The target was a *Mucilaginibacter* protein containing a gamma-glutamylcyclotransferase AIG2-like domain, and the sequence used may cover just one domain. Its binding site combined a largely nonpolar, mostly helical patch with an acidic loop.

Target sequence: MEYLFVYGTLLKHFNHKARQPVEEHLQFISNATVKGALYDLGNYPGYVEKEPGEVKGEIYLISEIDKVFEVLDVYEGLFNDDPEYIRNKIAVQLPGGEEIESWIYTFRQQLRPEHKRIIDGDYIAYVNKG

Starting design, an 80-residue minibinder: QREFESENFRGLLLKFQVLRREGGKPRRYTLMVFVPFDNDGEVLSEVIFPPPNFKKSELSEEDLEEIEREVDEAIEEWQR

Structure prediction before any mutation:
């Protein structure tokens, strides 16, 4: 079974158009969290794994992994010059305390002074305050 | 700069590469256009979604005209 954890513009709340081609292949499982930090990269967030903190998001079951990532890898810019994200696996904590392995898009460039930390790790709350 | 993919998306999924000058250096960005079909195979819309670090407003009229032309060609080829 393959899972996707999202924490930013791909959250269901935002209804981003990039979800449209793959929506039928993403089954919502629950809200969930990952260890790490969340940063505002300029109207979109980035997850940084090797920092203390907690990032809130949603975990989905993937039914057509090649189709889903064919779309989302392009959306997340993995094939651009100087990509900002990689796709990797991490442990995701479910509400009941269970951990599962999930795919995530992780920010892999040098943080800059204009990149502000989203302290609560909650991108929806962050955008609603701004 | 088109990559064409149509199968298994209930529509056409097209990938476009655009170049932008950032500090005098060209940088390549890939964006997508999704052309969903209804149950009868008719085009519902054309949806452009650039990556998060590329603003939609950065598409020139020339970019948009090229995208529209390439989408029309892809629809025509798919319907053959």
């Amino acid at each position: 079974m393959e899972y996707l954890f999202v924490y930013g513009t791909l959250l269901k709340h935002f209804n981003h158009k990039a979800r449209q081609p793959v929506e039928e292949h993403l089954q919502f499982i629950s809200n969930a969290t990952v260890k790490g930090a969340l940063y505002d990269l300029g109207n979109y967030p980035g997850y940084v794994e090797k920092e203390p903190g907690e990032v809130k998001g949603e975990i989905y079951l993937i039914s057509e992994i090649d189709k889903v990532f064919e779309v989302l890898d392009v959306y997340e810019g993995l094939f651009n010059d100087d990509p900002e994200y990689i796709r990797n696996k991490i442990a995701v904590q479910l509400p009941g305390g269970e951990e599962i392995e999930s795919w995530i898009y992780t920010f892999r460039q040098q943080l800059r002074p204009e990149h502000k930390r989203i302290i609560d790790g909650d991108y929806i709350a962050y955008v609603n305050k701004g | 700069q088109r990559e064409f993919e149509s199968e298994n998306f209930r529509g056409l999924l097209l990938k476009f590469q655009v170049l932008r000058r950032e500090g005098g250096k060209p940088r390549r960005y890939t964006l997508m256009v999704f052309v969903p079909f209804d149950n009868d195979g008719e085009v519902l819309s054309e949806v452009i979604f650039p990556p998060p670090n590329f603003k939609k407003s950065e598409l020139s009229e020339e970019d948009l005209e090229e995208i529209e032309r390439e989408v029309d060609e892809a629809i025509e080829e798919w319907q053959r």

On the target, Ala18, Pro21, Val71, Val74 and Tyr75 formed the nonpolar patch, while the loop carried Asn80, Asp81 and Asp82. The binder met both with its strands and loops. All structures and binding changes described here were computed, not measured.

## Candidate 1: L13Y

The binder's Leu13, on strand 2, rested against the target's Pro21. The L13Y variant's affinity was estimated to be lower than that of the starting design. No reliable bound structure emerged, though a bulky ring with a polar tip may have fitted poorly there.

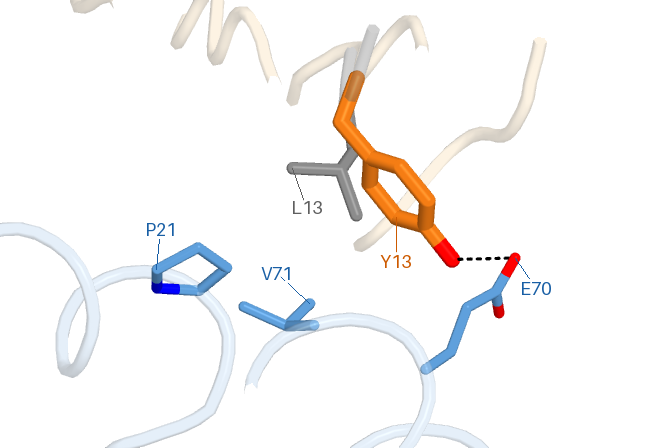
L13Y near the target's Pro21, Glu70 and Val71, with the old side chain gray, the new one orange and target residues blue. Here and below, any dashes link polar atoms that lie close in one sampled model; the description keeps to bonds found in a majority of the models.

## Candidate 2: F34W

Phe34, on the binder's strand 3, lay against the target's Gln20 and Pro21. With F34W, predicted binding was on par with the starting design. Tryptophan lost Gln20 but kept Pro21, suggesting that either aromatic ring could cover the proline.

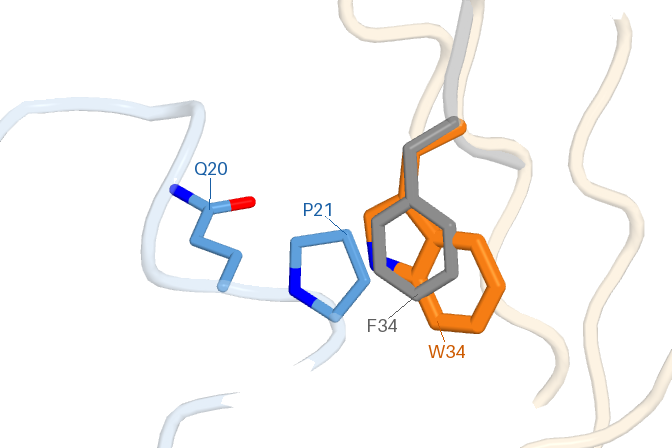
F34W beside the target's Gln20 and Pro21.

## Candidate 3: M32V

The binder's Met32 reached from strand 3 to the target's Val71 and Val74. For the binder carrying M32V, association was predicted to be disfavored relative to the starting design. Its placement was uncertain, but valine was plausibly too short to span both target residues.

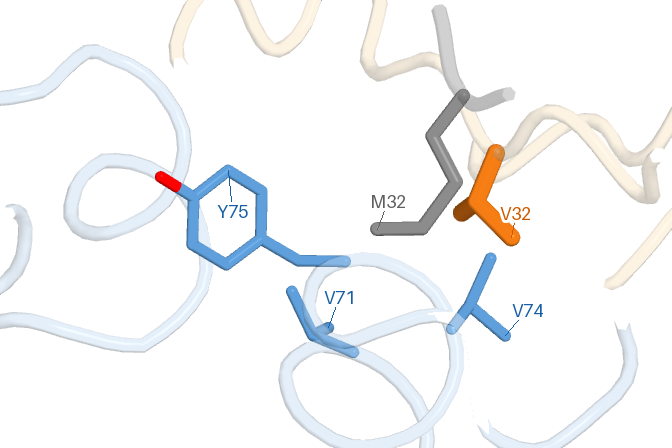
M32V, overlaid on the earlier design's pose, with the target's Val71, Val74 and Tyr75.

## Candidate 4: L13F

This substitution put phenylalanine in place of the binder's Leu13, which touched the target's Pro21. L13F left modelled binding essentially as it was. The ring settled on the target's Glu70 and Val71 instead, while the binder's Phe49 lost Val71, so gains and losses may have cancelled.

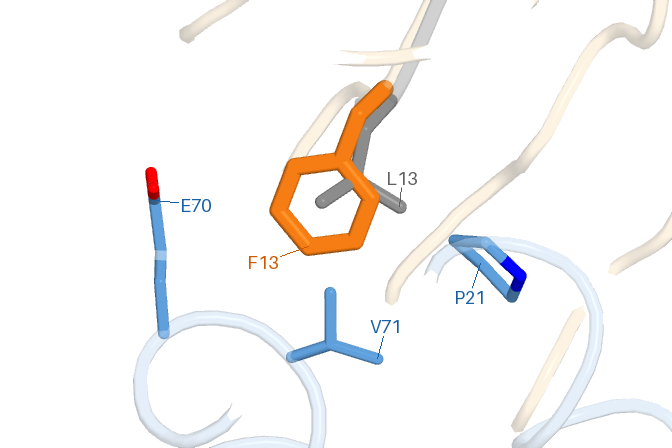
L13F among the target's Pro21, Glu70 and Val71.

## Candidate 5: R10Y

Arg10, in a binder loop, only grazed the target's Glu24. The R10Y variant's predicted affinity was far lower than that of the starting design, and no dependable pose was found. So light a contact hardly explained the drop, although losing a positive charge near glutamate may have contributed.

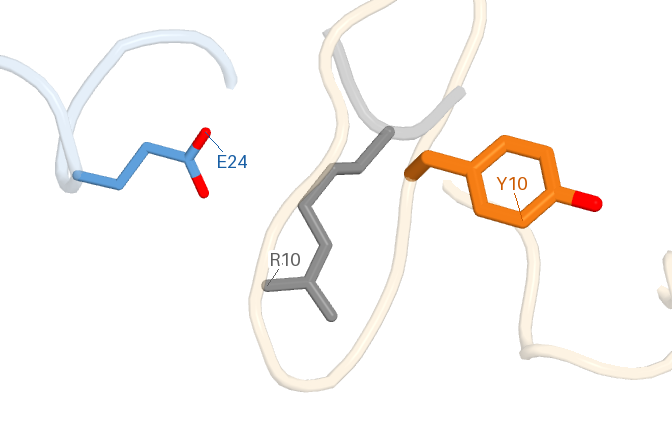
R10Y, overlaid on the earlier design's pose, with the target's Glu24.

## Candidate 6: F49Q

The binder's Phe49, on strand 4, sat among the target's Ala18, Pro21, Val71 and Tyr75. With F49Q, recognition of the target was expected to deteriorate sharply. The complex could not be modelled with confidence. A polar amide was probably a poor match for these greasy surroundings, where it would shed water with little in return.

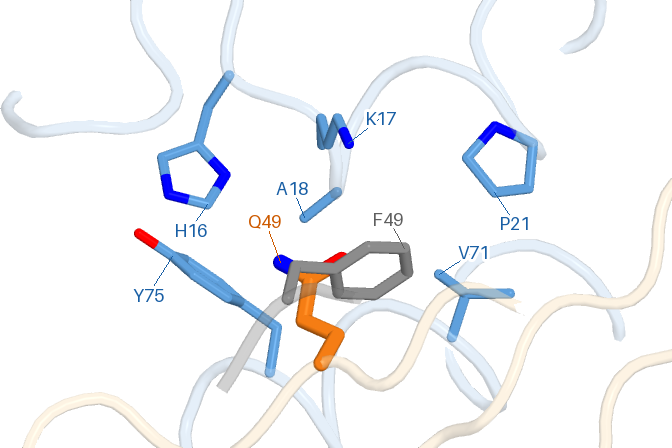
F49Q with the target's Lys17, Ala18, Pro21, Val71 and Tyr75.

## Candidate 7: P52A

Pro52, in a binder loop, nestled against the target's Tyr44, Tyr75 and Glu76. The P52A variant's affinity was estimated to be far below that of the starting design. No convincing pose remained. Proline stiffens loops and stacks well on aromatic rings, and alanine likely gave up both advantages.

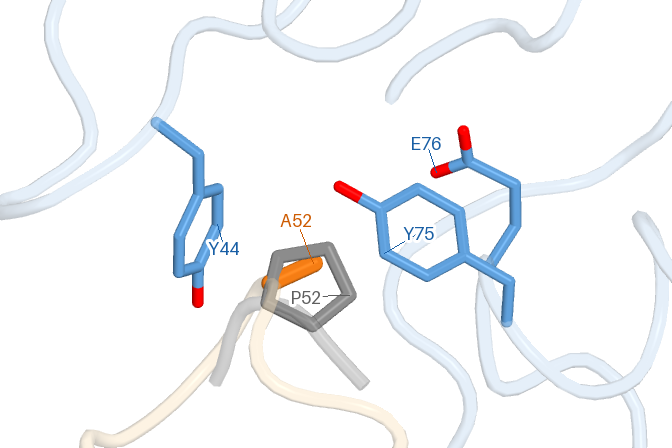
P52A near the target's Tyr44, Tyr75 and Glu76.

## Candidate 8: F9W

The binder's loop residue Phe9 touched the target's Pro21, Lys67 and Val71. The F9W variant's computed binding was about as strong as the starting design's. Tryptophan lay on the target's Glu70 and Val71, and the binder's Lys15 and Arg27 gained packing against Glu70 and Asp81, respectively. The larger ring seemingly traded one set of contacts for another.

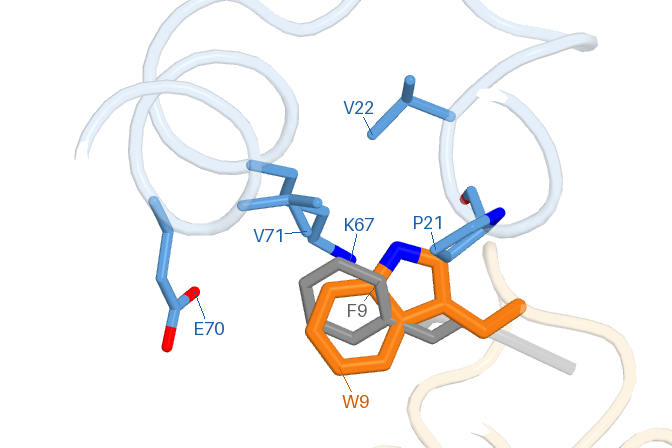
F9W with the target's Pro21, Lys67, Glu70 and Val71.

## Candidate 9: Y29D

Tyr29, on the binder's strand 3, leaned on the target's Asn80. For the binder carrying Y29D, association was predicted to be strongly disfavored. There was no trustworthy structure to inspect, but the new negative charge may have been repelled by the target's nearby Asp81 and Asp82.

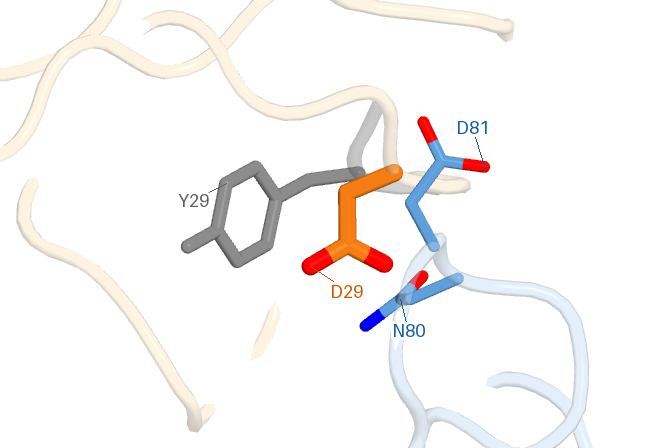
Y29D, overlaid on the earlier design's pose, with the target's Asn80 and Asp81.

## Candidate 10: P50L

The binder's loop residue Pro50 just brushed the target's Tyr75. P50L strengthened predicted binding, and this variant became the best design so far. Leucine made equally little contact, so the interface offered no direct explanation. Removing proline's backbone constraint might have let the loop settle more comfortably.

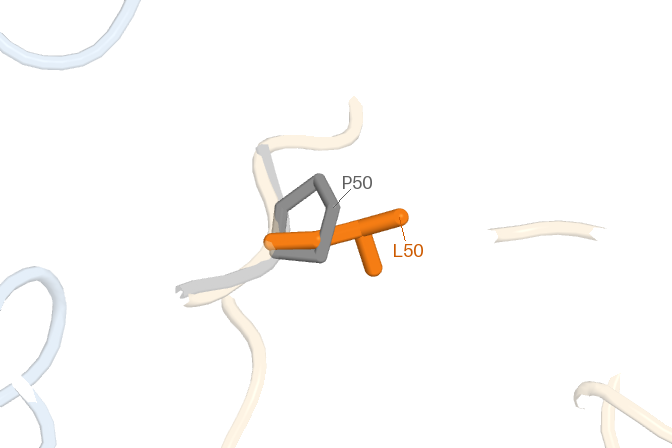
P50L in the binder, with no target residue close enough to be drawn.

## Candidate 11: L13F

With P50L in place, the binder's Leu13 only skimmed the target's Pro21 and Val71. The L13F variant's affinity, compared with the best design so far, was computed to be lower, and its pose was unreliable. The same substitution had been neutral earlier, so room for a ring apparently depended on the surrounding sequence.

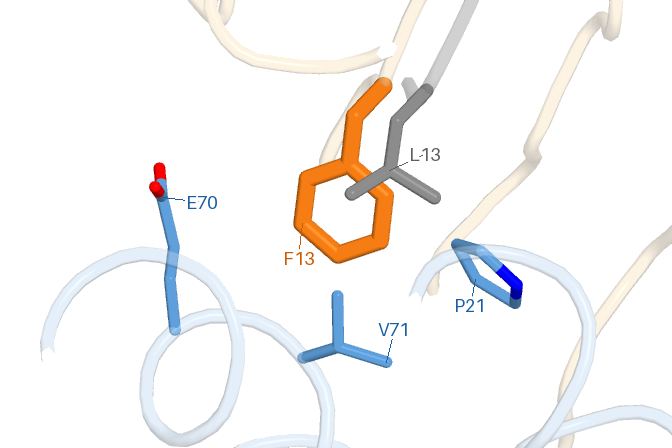
L13F in the P50L design, near the target's Pro21, Glu70 and Val71.

## Candidate 12: F49I

The binder's Phe49 now contacted the target's Lys17, Ala18, Val71 and Tyr75. With F49I, recognition was expected to improve greatly, and the variant carrying both P50L and F49I became the best design so far. Isoleucine packed against the target's Lys17, Ala18 and Pro21, giving up Val71 and Tyr75. Unlike glutamine it stayed nonpolar, and its compact, branched shape, well suited to strands, probably fitted more snugly than the ring.

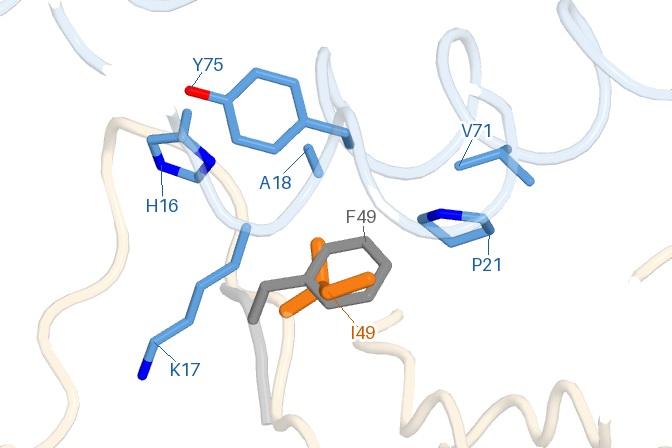
F49I with the target's Lys17, Ala18, Pro21, Val71 and Tyr75.

## Candidate 13: R2T

Arg2, on the binder's strand 1, had no consistent contact with the target. The R2T variant's affinity was estimated to be close to that of the best design so far. Threonine made no lasting contact either, which likely explained the indifference.

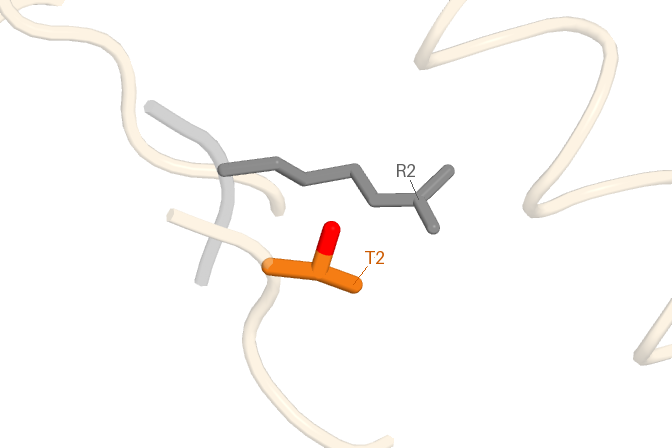
R2T, with the old binder overlaid on the new pose and no target residue close enough to be drawn.

## Candidate 14: F4Y

The binder's Phe4, also on strand 1, did not steadily engage the target. With F4Y, modelled binding was on par with the best design so far. Tyrosine also stayed out of regular contact, so its hydroxyl presumably added little.

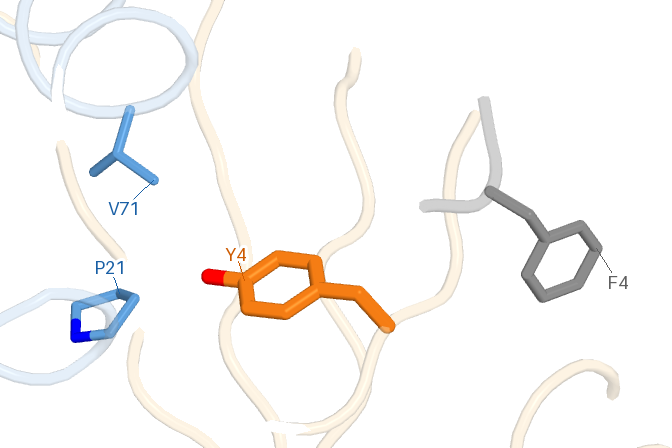
F4Y, with the old binder overlaid on the new pose, and the target's Pro21 and Val71.

## Candidate 15: P52A

In the design carrying P50L and F49I, the binder's Pro52 lay against the target's Tyr44 and Tyr75. With P52A, association was predicted to be disfavored relative to the best design so far. Alanine kept both contacts and added a backbone-to-backbone hydrogen bond with Tyr75, but the binder's Met32 lost its packing on that tyrosine. The new bond apparently could not replace proline's shape and rigidity.

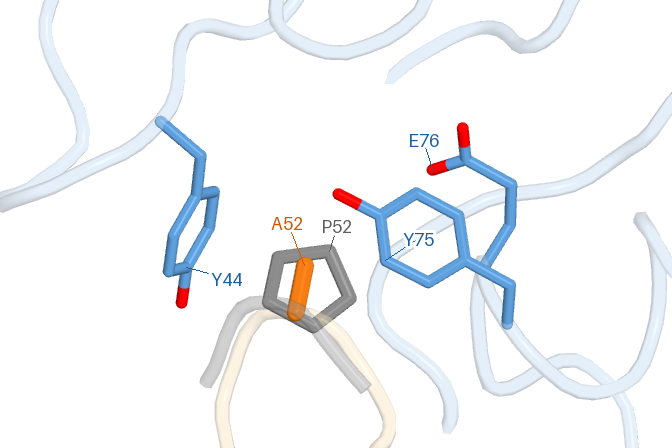
P52A in the P50L/F49I design, near the target's Tyr44, Tyr75 and Glu76.

## Candidate 16: Y29N

The binder's Tyr29 still rested on the target's Asn80. Y29N left predicted binding about where it was, and was not kept. Asparagine preserved the packing and added a hydrogen bond to Asn80. Since it resembles aspartate in size, the earlier Y29D loss more likely reflected charge than the missing ring, though the two were tested in different designs.

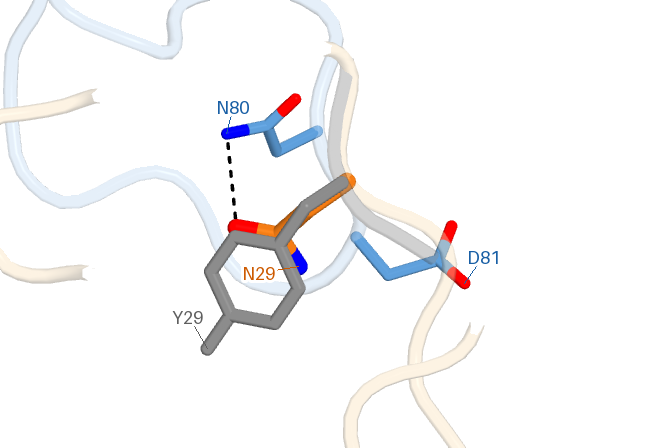
Y29N beside the target's Asn80 and Asp81.

## Candidate 17: R27N

Arg27, on the binder's strand 3, touched the target's Asp81 and Asp82 and formed a salt bridge with the latter. The R27N variant's computed affinity was about the same as that of the best design so far. Asparagine retained only the Asp81 contact, suggesting that the salt bridge contributed little, as is common for charge pairs exposed to water.

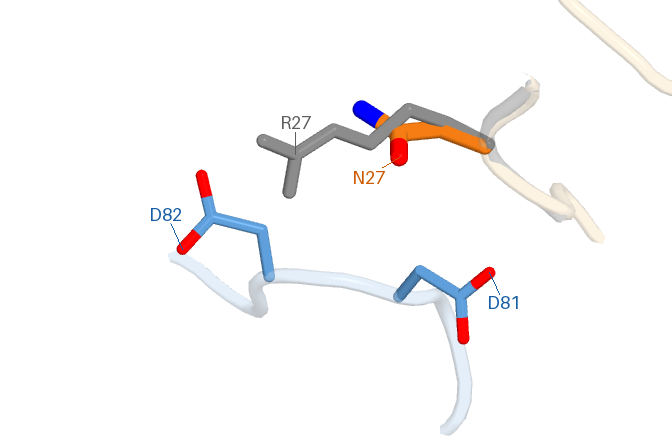
R27N beside the target's Asp81 and Asp82.

## Candidate 18: F34I

The binder's Phe34 covered the target's Gln20 and Pro21. With F34I, recognition was expected to deteriorate relative to the best design so far. Isoleucine reached only Gln20, and the binder's Ile49 also lost Pro21. Given that tryptophan had been tolerated, a broad aromatic face on that proline seemed to matter.

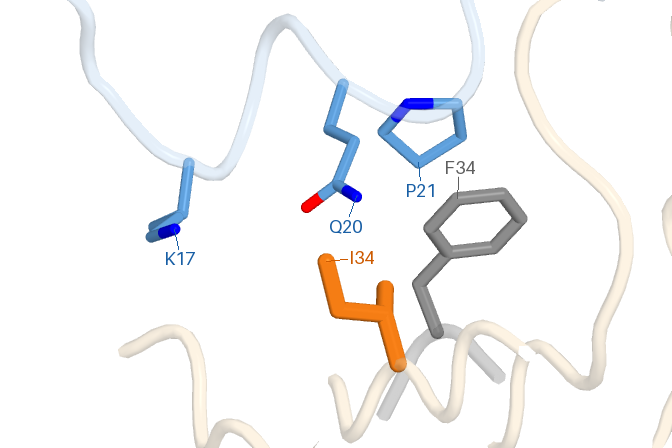
F34I near the target's Lys17, Gln20 and Pro21.

## What this target wants from a binder

The best design overall carried just P50L and F49I. It was predicted to bind far more strongly than the starting design, with a confidently modelled interface.

Final design: QREFESENFRGLLLKFQVLRREGGKPRRYTLMVFVPFDNDGEVLSEVIILPPNFKKSELSEEDLEEIEREVDEAIEEWQR

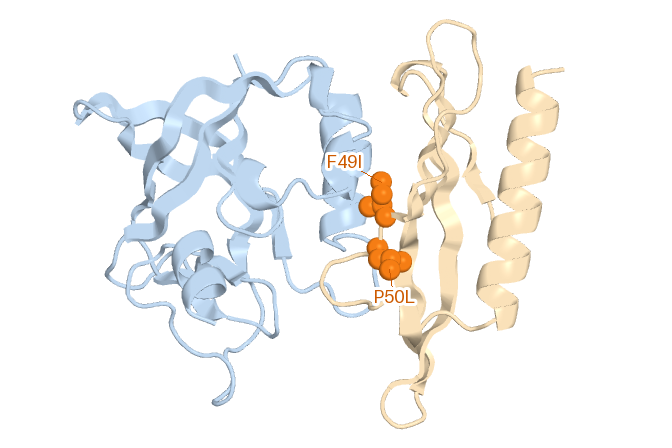
The final complex, with the target pale blue, the binder pale orange and the side chains that differ from the start as orange spheres.

The predictions favored close nonpolar packing on the target's helical patch. In the binder, that meant isoleucine at 49 against Lys17, Ala18 and Pro21, an aromatic ring at 34 over Pro21, and methionine's reach at 32 toward Val71, Val74 and Tyr75. Either phenylalanine or tryptophan served at 9, beside Val71. Proline was preferred at 52, against the target's Tyr44 and Tyr75, and leucine at 50, for reasons the contacts did not reveal.

Around the edge, the final model paired the binder's Arg10, Lys15 and Arg28 with the target's Glu24, Glu70 and Asp81, respectively, although only Arg10 was tested. The binder's Arg28 and Thr30 also made hydrogen bonds involving backbone atoms with the acidic loop. Neutral tyrosine or asparagine suited binder position 29, while 2, 4 and 27 tolerated the substitutions tried.

The predictions argued against a polar residue at binder position 49, a negative charge at 29, tyrosine at 10, and smaller side chains at 32, 34 or 52. Aromatic rings at 13 were neutral at best.